Biochemist: Which target are we discussing, and what does the starting binder look like?

Structural biologist: The target is a PqqD family protein of the HPr-rel-A system from Nitrosomonas, possibly just one domain of it. The binder is an 84-residue minibinder. Every structure here is a computed model, and every call that binding rises, falls or holds steady is also computed, not measured.

Target sequence: MIWVNNLISGFDGIYWYPNSSLLRIEEWDGEFTVFQPESGKTHFLNEMGLRILTVLDRSPATLEAICQELSAYFSLQLDAQFPGQIIRTLQRYEALGLITRVKENE
Starting binder sequence: KEIEKELTEEEIKELLNKNGIDYDEVLKKLNPDNPDFDKNSAKLLRKLKKLILKDLGLDDDSIEDMELWREDGKIHAKIFIAEP

Computed backbone of the complex, before any changes:
């Protein structure tokens, strides 16, 4: 996987989990409103963000697996820019407390 | 890099009043202690998001997120604006 060497290599062995706290998500007109009880904040996710959370809710996943799932879902080419966009989203969601990372033994 | 904008309580009050939205009803939907978050809550808060974006001259594609919360009996809104 050639595009993974520079962007994804820092995430080897890291699995992303949805936060164990219950998020309350309501869909309206193709957009998603998320209430996070721990912070008391409401967030507004786009379809990419919701798809990431949906993937993680089914099974914790590596960055590579998330990229593959989203590429398939949105019918996008996997190139060097796509993982970077997903990394920024994952980092923002982690900072917001929506997801967490766990390092697995490799 | 992202840019943050935060609206003042007065700006939010004026916006809600202009659009016939009850300030206290929004506060109720943002209650962190016992949130019965449902479709009506999401609809009201999404309406507020759209009004804020319109007031700022922004569209949904130009932001990374908007945070709405309640603190000390006041509605707070912060917008994270995406770099192009």
């Amino acid at each position: 996987m050639i595009w993974v060497n520079n962007l994804i290599s820092g995430f080897d062995g890291i699995y992303w989990y949805p936060n164990s706290s219950l998020l309350r998500i309501e869909e309206w007109d193709g957009e998603f409103t998320v209430f996070q009880p721990e912070s008391g904040k409401t967030h507004f996710l786009n379809e990419m963000g919701l798809r990431i959370l949906t993937v993680l809710d089914r099974s914790p996943a590596t960055l590579e697996a998330i990229c593959q799932e989203l590429s398939a879902y949105f019918s996008l080419q996997l190139d060097a820019q796509f993982p970077g966009q997903i990394i920024r989203t994952l980092q923002r969601y982690e900072a917001l407390g929506l997801i967490t990372r766990v390092k697995e033994n490799e | 890099k992202e840019i943050e904008k935060e609206l003042t309580e007065e700006e939010i009050k004026e916006l809600l009043n202009k659009n016939g939205i009850d300030y206290d009803e929004v506060l109720k939907k943002l209650n962190p202690d016992n949130p019965d978050f449902d479709k009506n809550s999401a609809k009201l808060l999404r309406k507020l998001k759209k009004l804020i974006l319109k007031d700022l001259g922004l569209d949904d594609d130009s932001i990374e997120d908007m945070e709405l919360w309640r603190e000390d009996g006041k509605i707070h809104a912060k917008i994270f604006i995406a770099e192009p």

Biochemist: How does it sit on the target?

Structural biologist: Two binder elements do most of the work. Helix 3 lies over target residues W28, E31 and F44: K43 and R46 rest on W28, while K49 pairs with E31 and covers F44. Strand 2 runs beside the target's 41–44 stretch, with L68 bonded backbone to backbone to T42. Before the helix, the loop residue F37 nestles among R24, E26, T33 and F35. This design is our first baseline.

Biochemist: Start with strand 2. Could you give me your verdict on E64D/E67K: a help, a hindrance, or neither for binding the target?

Structural biologist: A hindrance, and a large one, by prediction. In the baseline, E64 pairs with the target's R92, and E67 pairs with K41 while touching H43. The variant gives no reliable modelled pose, so its new contacts can't be read. K67 would put a positive charge where E67 met the positive K41, a likely problem, but E64D came along too. The baseline stays.

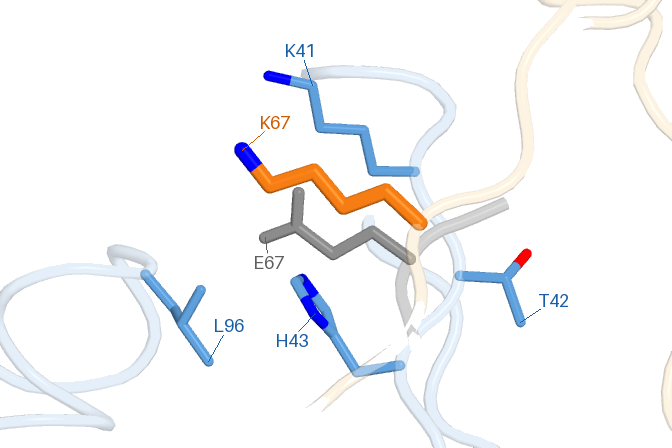
Close-up of E67K, with the old side chain gray, the new one orange, and target residues K41, T42, H43 and L96 blue. In every panel, a dashed line is a polar contact in that particular model; some don't hold up in repeat predictions, and the text doesn't count them.

Biochemist: Now K39E, at the start of helix 3. Does it make this binder a weaker binder of the target?

Structural biologist: Not weaker, just equivalent, according to the model. K39 pairs with E26 and hydrogen-bonds to the backbone of E27. E39 instead sits near E26, like charge facing like, but it rests on W28. That new contact may offset the lost pairing. The baseline is unchanged.

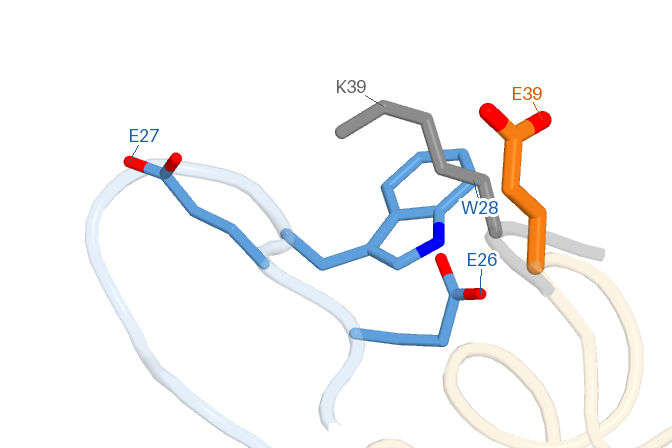
Close-up of K39E, with target residues E26, E27 and W28.

Biochemist: Does K39R/R46V, both on helix 3, weaken the interaction between the binder and the target?

Structural biologist: No, the interaction is predicted to tighten, by a clear margin. R39 pairs with E27 and lies on W28. R46 had salt bridges to D29 and E31; V46 gives those up and settles against W28, E31 and F44. A greasy side chain plausibly suits the two aromatics, though the pair was tried together, so neither earns the credit alone. Both substitutions carry forward into the new baseline.

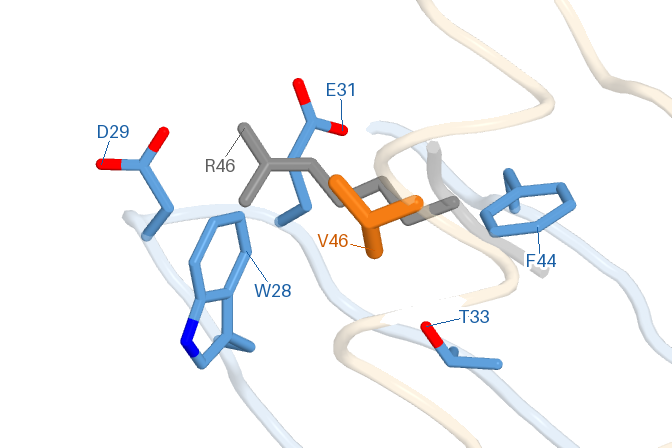
Close-up of R46V, with target residues W28, D29, E31, T33 and F44.

Biochemist: On that baseline, is L45H, mid-helix, a neutral change as far as binding goes?

Structural biologist: Yes, neutral, by prediction. L45 covers T42 and F44. H45 keeps both, reaches T33 and H43, and hydrogen-bonds to the backbone of T42. Holding on to the original patch is probably why nothing is lost, yet the extra contacts bring no predicted gain. L45 stays.

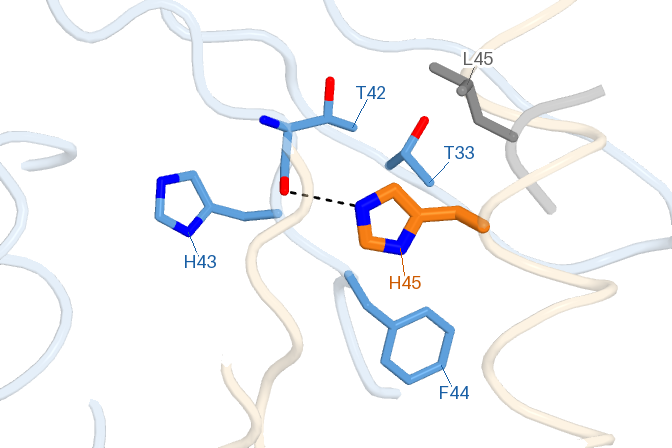
Close-up of L45H, with target residues T33, T42, H43 and F44.

Biochemist: Back to strand 2. What is your verdict on E67G: help, hindrance, or neither?

Structural biologist: A hindrance, again a large one in the predictions. E67 touches K41 and H43 and pairs with K41. Glycine has no side chain to do any of that, which likely matters, since this time the substitution stands alone. The model finds no trustworthy pose, so there are no new contacts to describe. E67 stays.

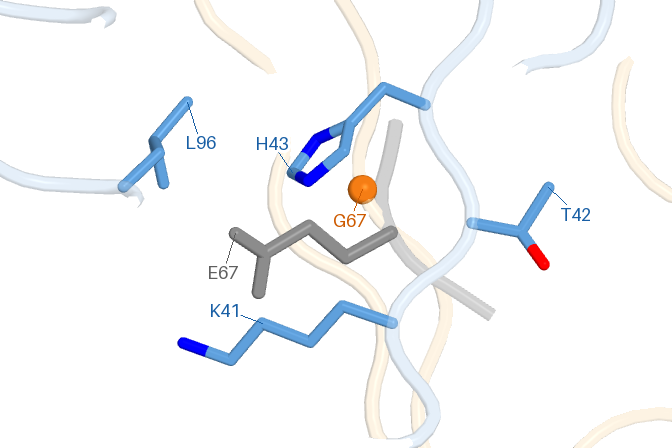
Close-up of E67G, with target residues K41, T42, H43 and L96.

Biochemist: I was wondering whether N31S/E67T/K78N, in a loop, strand 2 and strand 3, makes this a weaker binder.

Structural biologist: Not weaker; far stronger, in fact, by prediction. T67 loses the salt bridge to K41 but still rests on K41 and H43, and adds a hydrogen bond to H43. N78 now grazes R92, which K78 did not steadily reach. Residue 31 touches nothing steadily either way. A short polar side chain seems to fit beside H43, but the three changes can't be separated. All three join the baseline.

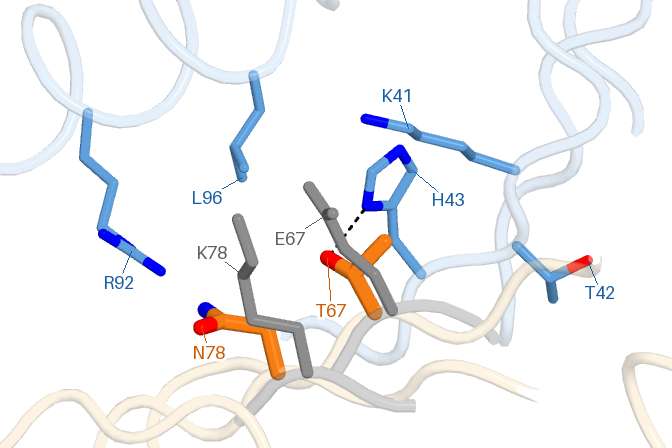
Close-up of E67T and K78N, with target residues K41, T42, H43, R92 and L96.

Biochemist: Does K47Q, on helix 3, weaken the interaction?

Structural biologist: No, the computed interaction is essentially unaffected. Neither K47 nor Q47 has a steady target contact, so there is probably little here to win or lose. Elsewhere, E2 replaces E4 as the partner of the target's R92. K47 stays.

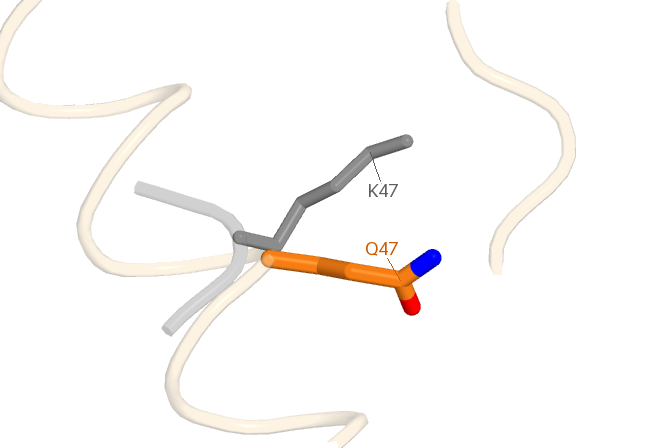
Close-up of K47Q, with no target residue near enough to be drawn.

Biochemist: Is K43F/E64L/D65W, one change on helix 3 and two on strand 2, neutral for binding?

Structural biologist: No, it's predicted to be detrimental. F43 still rests on W28, as K43 did. L64 loses E64's backbone pairing with N46 and only brushes F44 and N46. W65 swaps D65's salt bridge to R92 for contact with H43, R92, Y93 and L96. Losing the acid opposite R92 may be part of the cost, but the trio can't be untangled. The baseline stands.

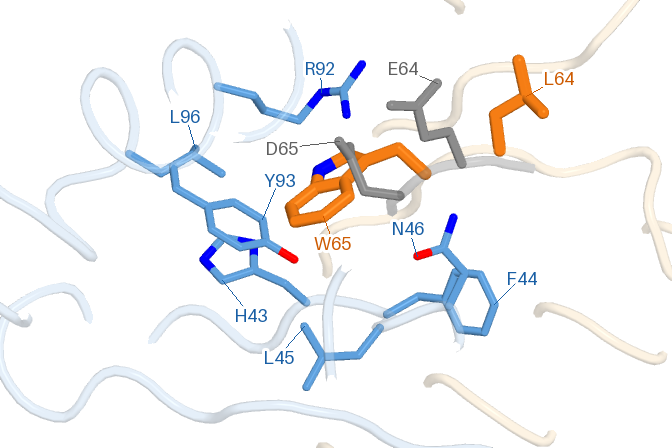
Close-up of D65W and E64L, with target residues H43, F44, L45, N46, R92, Y93 and L96.

Biochemist: Your verdict on D38P/L45M, in the loop and on helix 3: help, hindrance, or neither?

Structural biologist: Neither, really, as modelled. D38 pairs with R24 but also sits close to the like-charged E26. P38 merely rests on R24 and F35, so an attraction and a repulsion vanish together and may cancel. M45 still covers T42, H43 and F44, and adds T33. Neither change is kept.

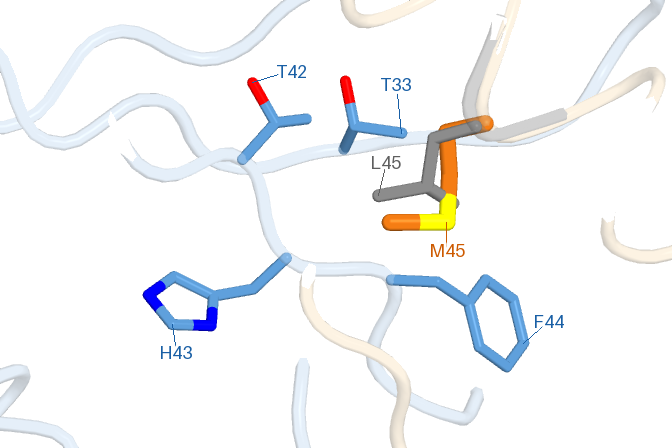
Close-up of L45M, with target residues T33, T42, H43 and F44.

Biochemist: Does V46L/N78S, on helix 3 and strand 3, make it a weaker binder?

Structural biologist: Not weaker, just equivalent, in the predictions. L46 holds V46's contacts with W28 and E31 and reaches F44. S78 hydrogen-bonds to R92 through both backbone and side chain, where N78 only grazed it. Leucine is greasy like valine, which may be why the swap is tolerated. V46 and N78 remain.

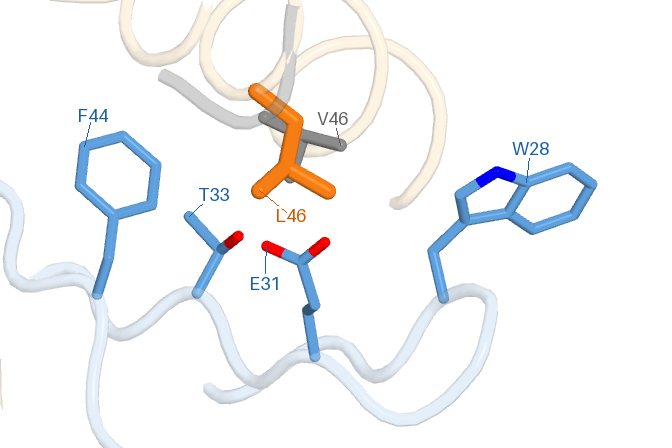
Close-up of V46L, with target residues W28, E31, T33 and F44.

Biochemist: And D38N by itself: does it weaken the interaction?

Structural biologist: No, the predicted interaction barely changes. N38 gives up the salt bridge to R24, hydrogen-bonds to E26, and still lies against F35. Removing the negative charge also removes the clash of charges with E26, a plausible even trade. D38 stays.

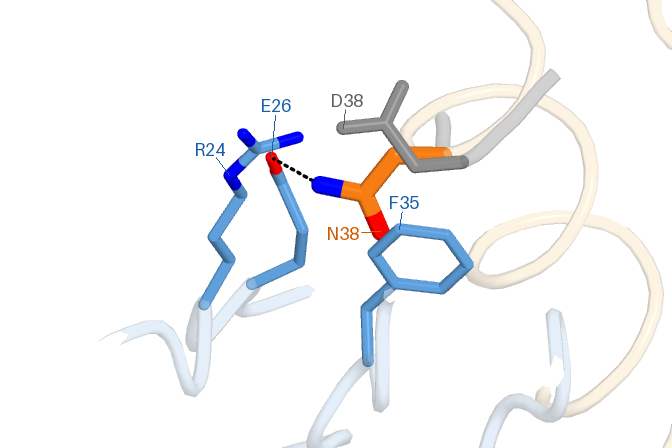
Close-up of D38N, with target residues R24, E26 and F35.

Biochemist: Is S41N/K49N/E64W, two on helix 3 and one on strand 2, a neutral change?

Structural biologist: No, it's detrimental, by prediction. S41's hydrogen bond to T42 disappears. N49 still covers F44 but has only a hydrogen bond to E31 in place of K49's salt bridge. W64 keeps the backbone pairing with N46 and spreads over E31, F44, L45 and N46. The whole pose shifts as well. Losing the positive charge opposite E31 probably hurts, though it can't be isolated. None of the three is kept.

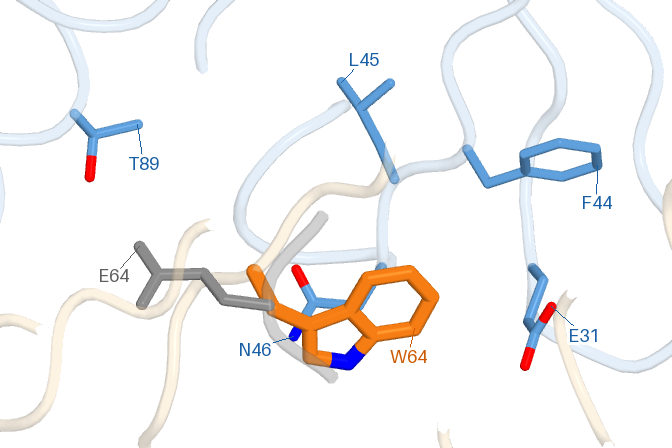
Close-up of E64W, with target residues E31, F44, L45, N46 and T89.

Biochemist: What about A42L/I63T/F80V, on helix 3, in a loop and on strand 3: a help, a hindrance, or neither?

Structural biologist: Neither, on the computed evidence. L42 keeps A42's contact with T33 and exchanges E26 for W28. T63 loses I63's contact with F44 and only skims N46. V80 still rests on R92, as F80 did. With two of the three side chains still greasy and in contact, the interface plausibly absorbs the loss at 63. The baseline holds.

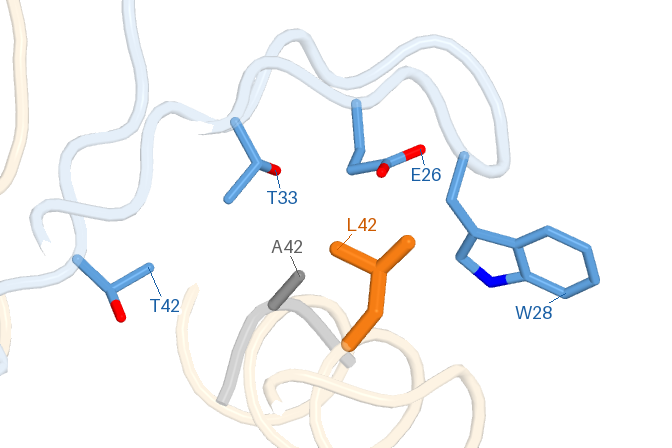
Close-up of A42L, with target residues E26, W28, T33 and T42.

Biochemist: Does D38S/M66R/F80L, in the loop, on strand 2 and on strand 3, give a weaker binder?

Structural biologist: Yes, a far weaker binder, by prediction. S38 touches R24, E26 and F35 and hydrogen-bonds to E26. R66 keeps M66's backbone pairing with F44 and even gains a salt bridge to E31. L80 loses F80's contact with R92, and the E64 backbone pairing with N46 goes too. Those losses point the right way, but the contacts don't account for so large a drop. The baseline is unchanged.

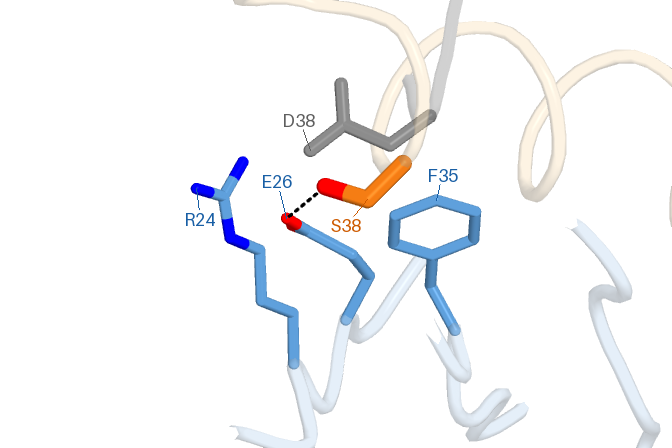
Close-up of D38S, with target residues R24, E26 and F35.

Biochemist: Does R39M/A42S/D65P, two on helix 3 and one on strand 2, weaken the interaction?

Structural biologist: Yes, the model has it weakening. M39 stays on W28, as R39 did. S42 only skims E26, W28 and T33, where A42 sat firmly on E26 and T33. P65 trades D65's salt bridge to R92 for contact with L45, Y93 and L96. Again the acid facing R92 is gone, a likely but unproven contributor. All three are dropped.

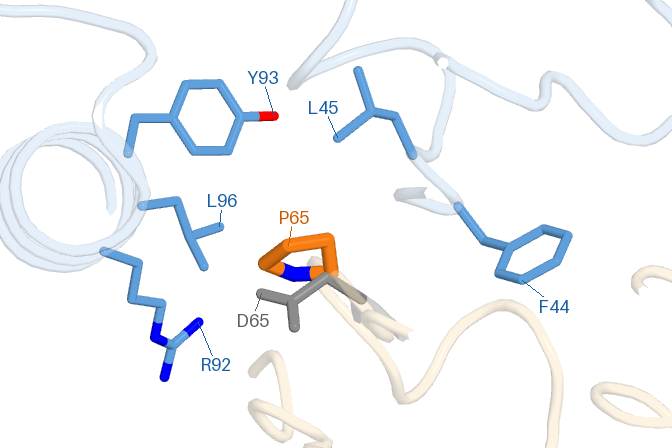
Close-up of D65P, with target residues F44, L45, R92, Y93 and L96.

Biochemist: Is F37Q/A42I, in the loop and on helix 3, neutral as far as binding goes?

Structural biologist: Yes, neutral, by prediction. F37 rests on F35 in this baseline; Q37 touches nothing steadily. I42 keeps E26 and exchanges T33 for W28. The larger greasy side chain at 42 may make up for the loss at 37. F37 and A42 stay.

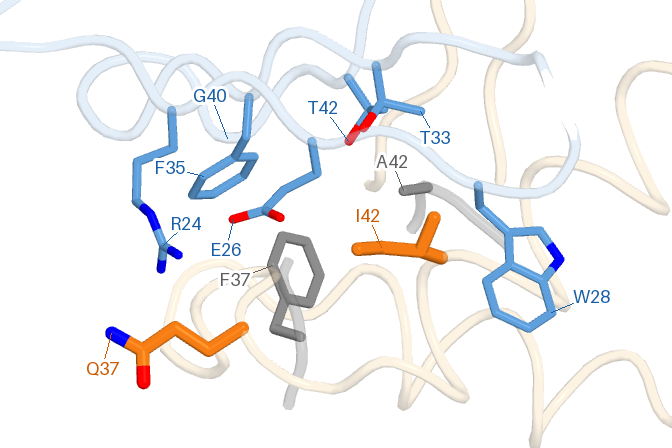
Close-up of A42I and F37Q, with target residues R24, E26, W28, T33, F35, G40 and T42.

Biochemist: Your verdict on R39N, at the start of helix 3: help, hindrance, or neither?

Structural biologist: Neither, in the predictions. R39 lies on W28. N39 leaves it and hydrogen-bonds to E26 and to the backbone of E27. One kind of contact seems to replace another at little cost. R39 stays.

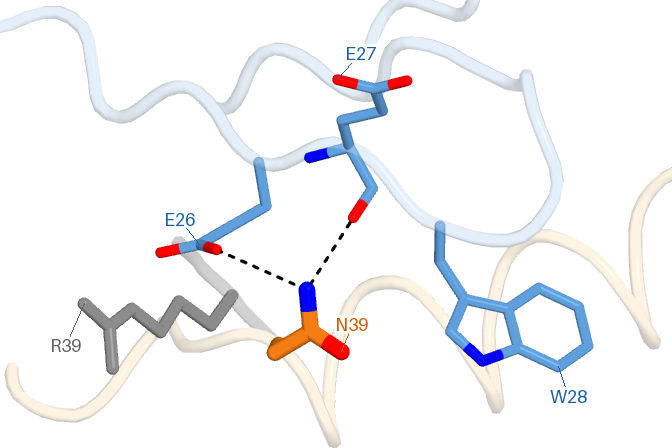
Close-up of R39N, the old binder laid onto the new pose, with target residues E26, E27 and W28.

Biochemist: Would P35I, in the loop before helix 3, make this a weaker binder?

Structural biologist: Not weaker; predicted stronger, and plainly so. P35 has no steady contact in this baseline, whereas the backbone of I35 hydrogen-bonds to R24. F37 also gains R24 and E26. A better-anchored loop may help, but F37 made the same gain in the neutral R39N variant, so the contacts don't settle it. P35I joins the baseline.

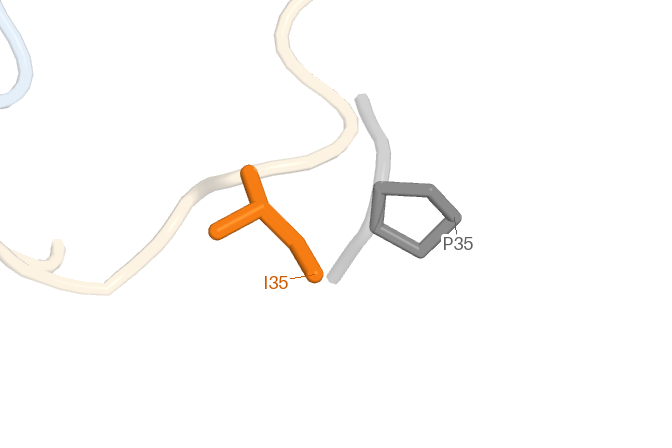
Close-up of P35I, the old binder laid onto the new pose, with no target residue near enough to be drawn.

Biochemist: On that baseline, does D38N/K49R, in the loop and on helix 3, weaken the interaction?

Structural biologist: Yes, it's predicted to weaken it. N38 grazes E26, just as D38 does here. R49 keeps both the salt bridge to E31 and the contact with F44. The losses lie elsewhere: R39 lets go of E26, and V46 of F44. D38N alone was neutral on an earlier baseline, so suspicion falls on K49R, without proof. Neither is kept.

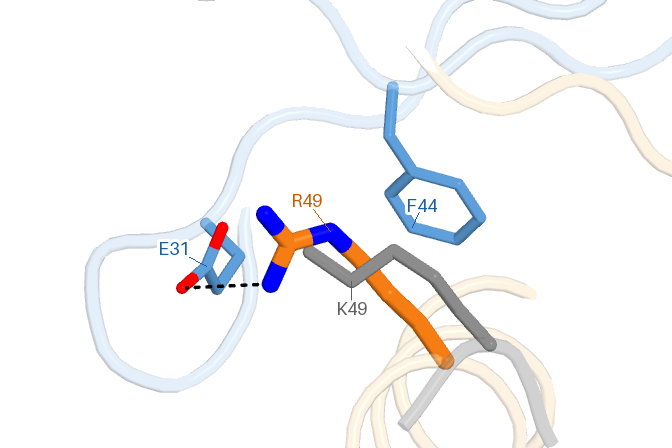
Close-up of K49R, with target residues E31 and F44.

Biochemist: So which design finishes as the best?

Structural biologist: The baseline carrying N31S, P35I, K39R, R46V, E67T and K78N. It is predicted to bind far more strongly than the starting design, though whether it binds at all remains unknown.

Final binder sequence: KEIEKELTEEEIKELLNKNGIDYDEVLKKLSPDNIDFDRNSAKLLVKLKKLILKDLGLDDDSIEDMTLWREDGKIHANIFIAEP

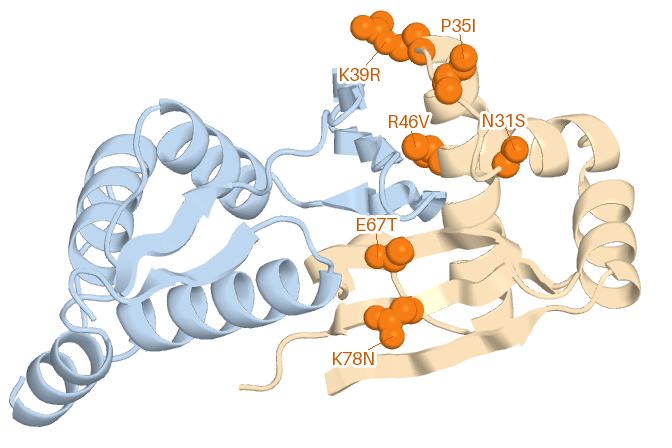
The whole final complex, target pale blue and binder pale orange, with the side chains that differ from the start shown as orange spheres.

Biochemist: What does this target want from a binder?

Structural biologist: On helix 3, the predictions favor a greasy side chain at 46, valine or leucine, against W28 and E31, and lysine at 49, facing E31 and F44. Both variants that replaced K49 fared worse, though always with other changes alongside. Position 42 accepts alanine, leucine or isoleucine; serine appeared only in a losing trio. Position 45 tolerates leucine, methionine or histidine over T42 and F44, and 39 is forgiving too.

On strand 2, position 67 looks the most sensitive. The predictions favor threonine beside K41 and H43, and warn against glycine and, less certainly, lysine. Keeping E64 and D65 is the safer choice, since every variant that changed either did worse, but always in combination. D65 offers R92 an opposite charge. Keeping M66 is also prudent, on the evidence of a single mixed variant.

In the loop, isoleucine at 35 is favored, while 38 accepts asparagine and probably proline. The broad lesson is to match charge at E31 and R92, put greasy surface on W28 and F44, and not to count contacts as proof: several variants gained them without any predicted benefit.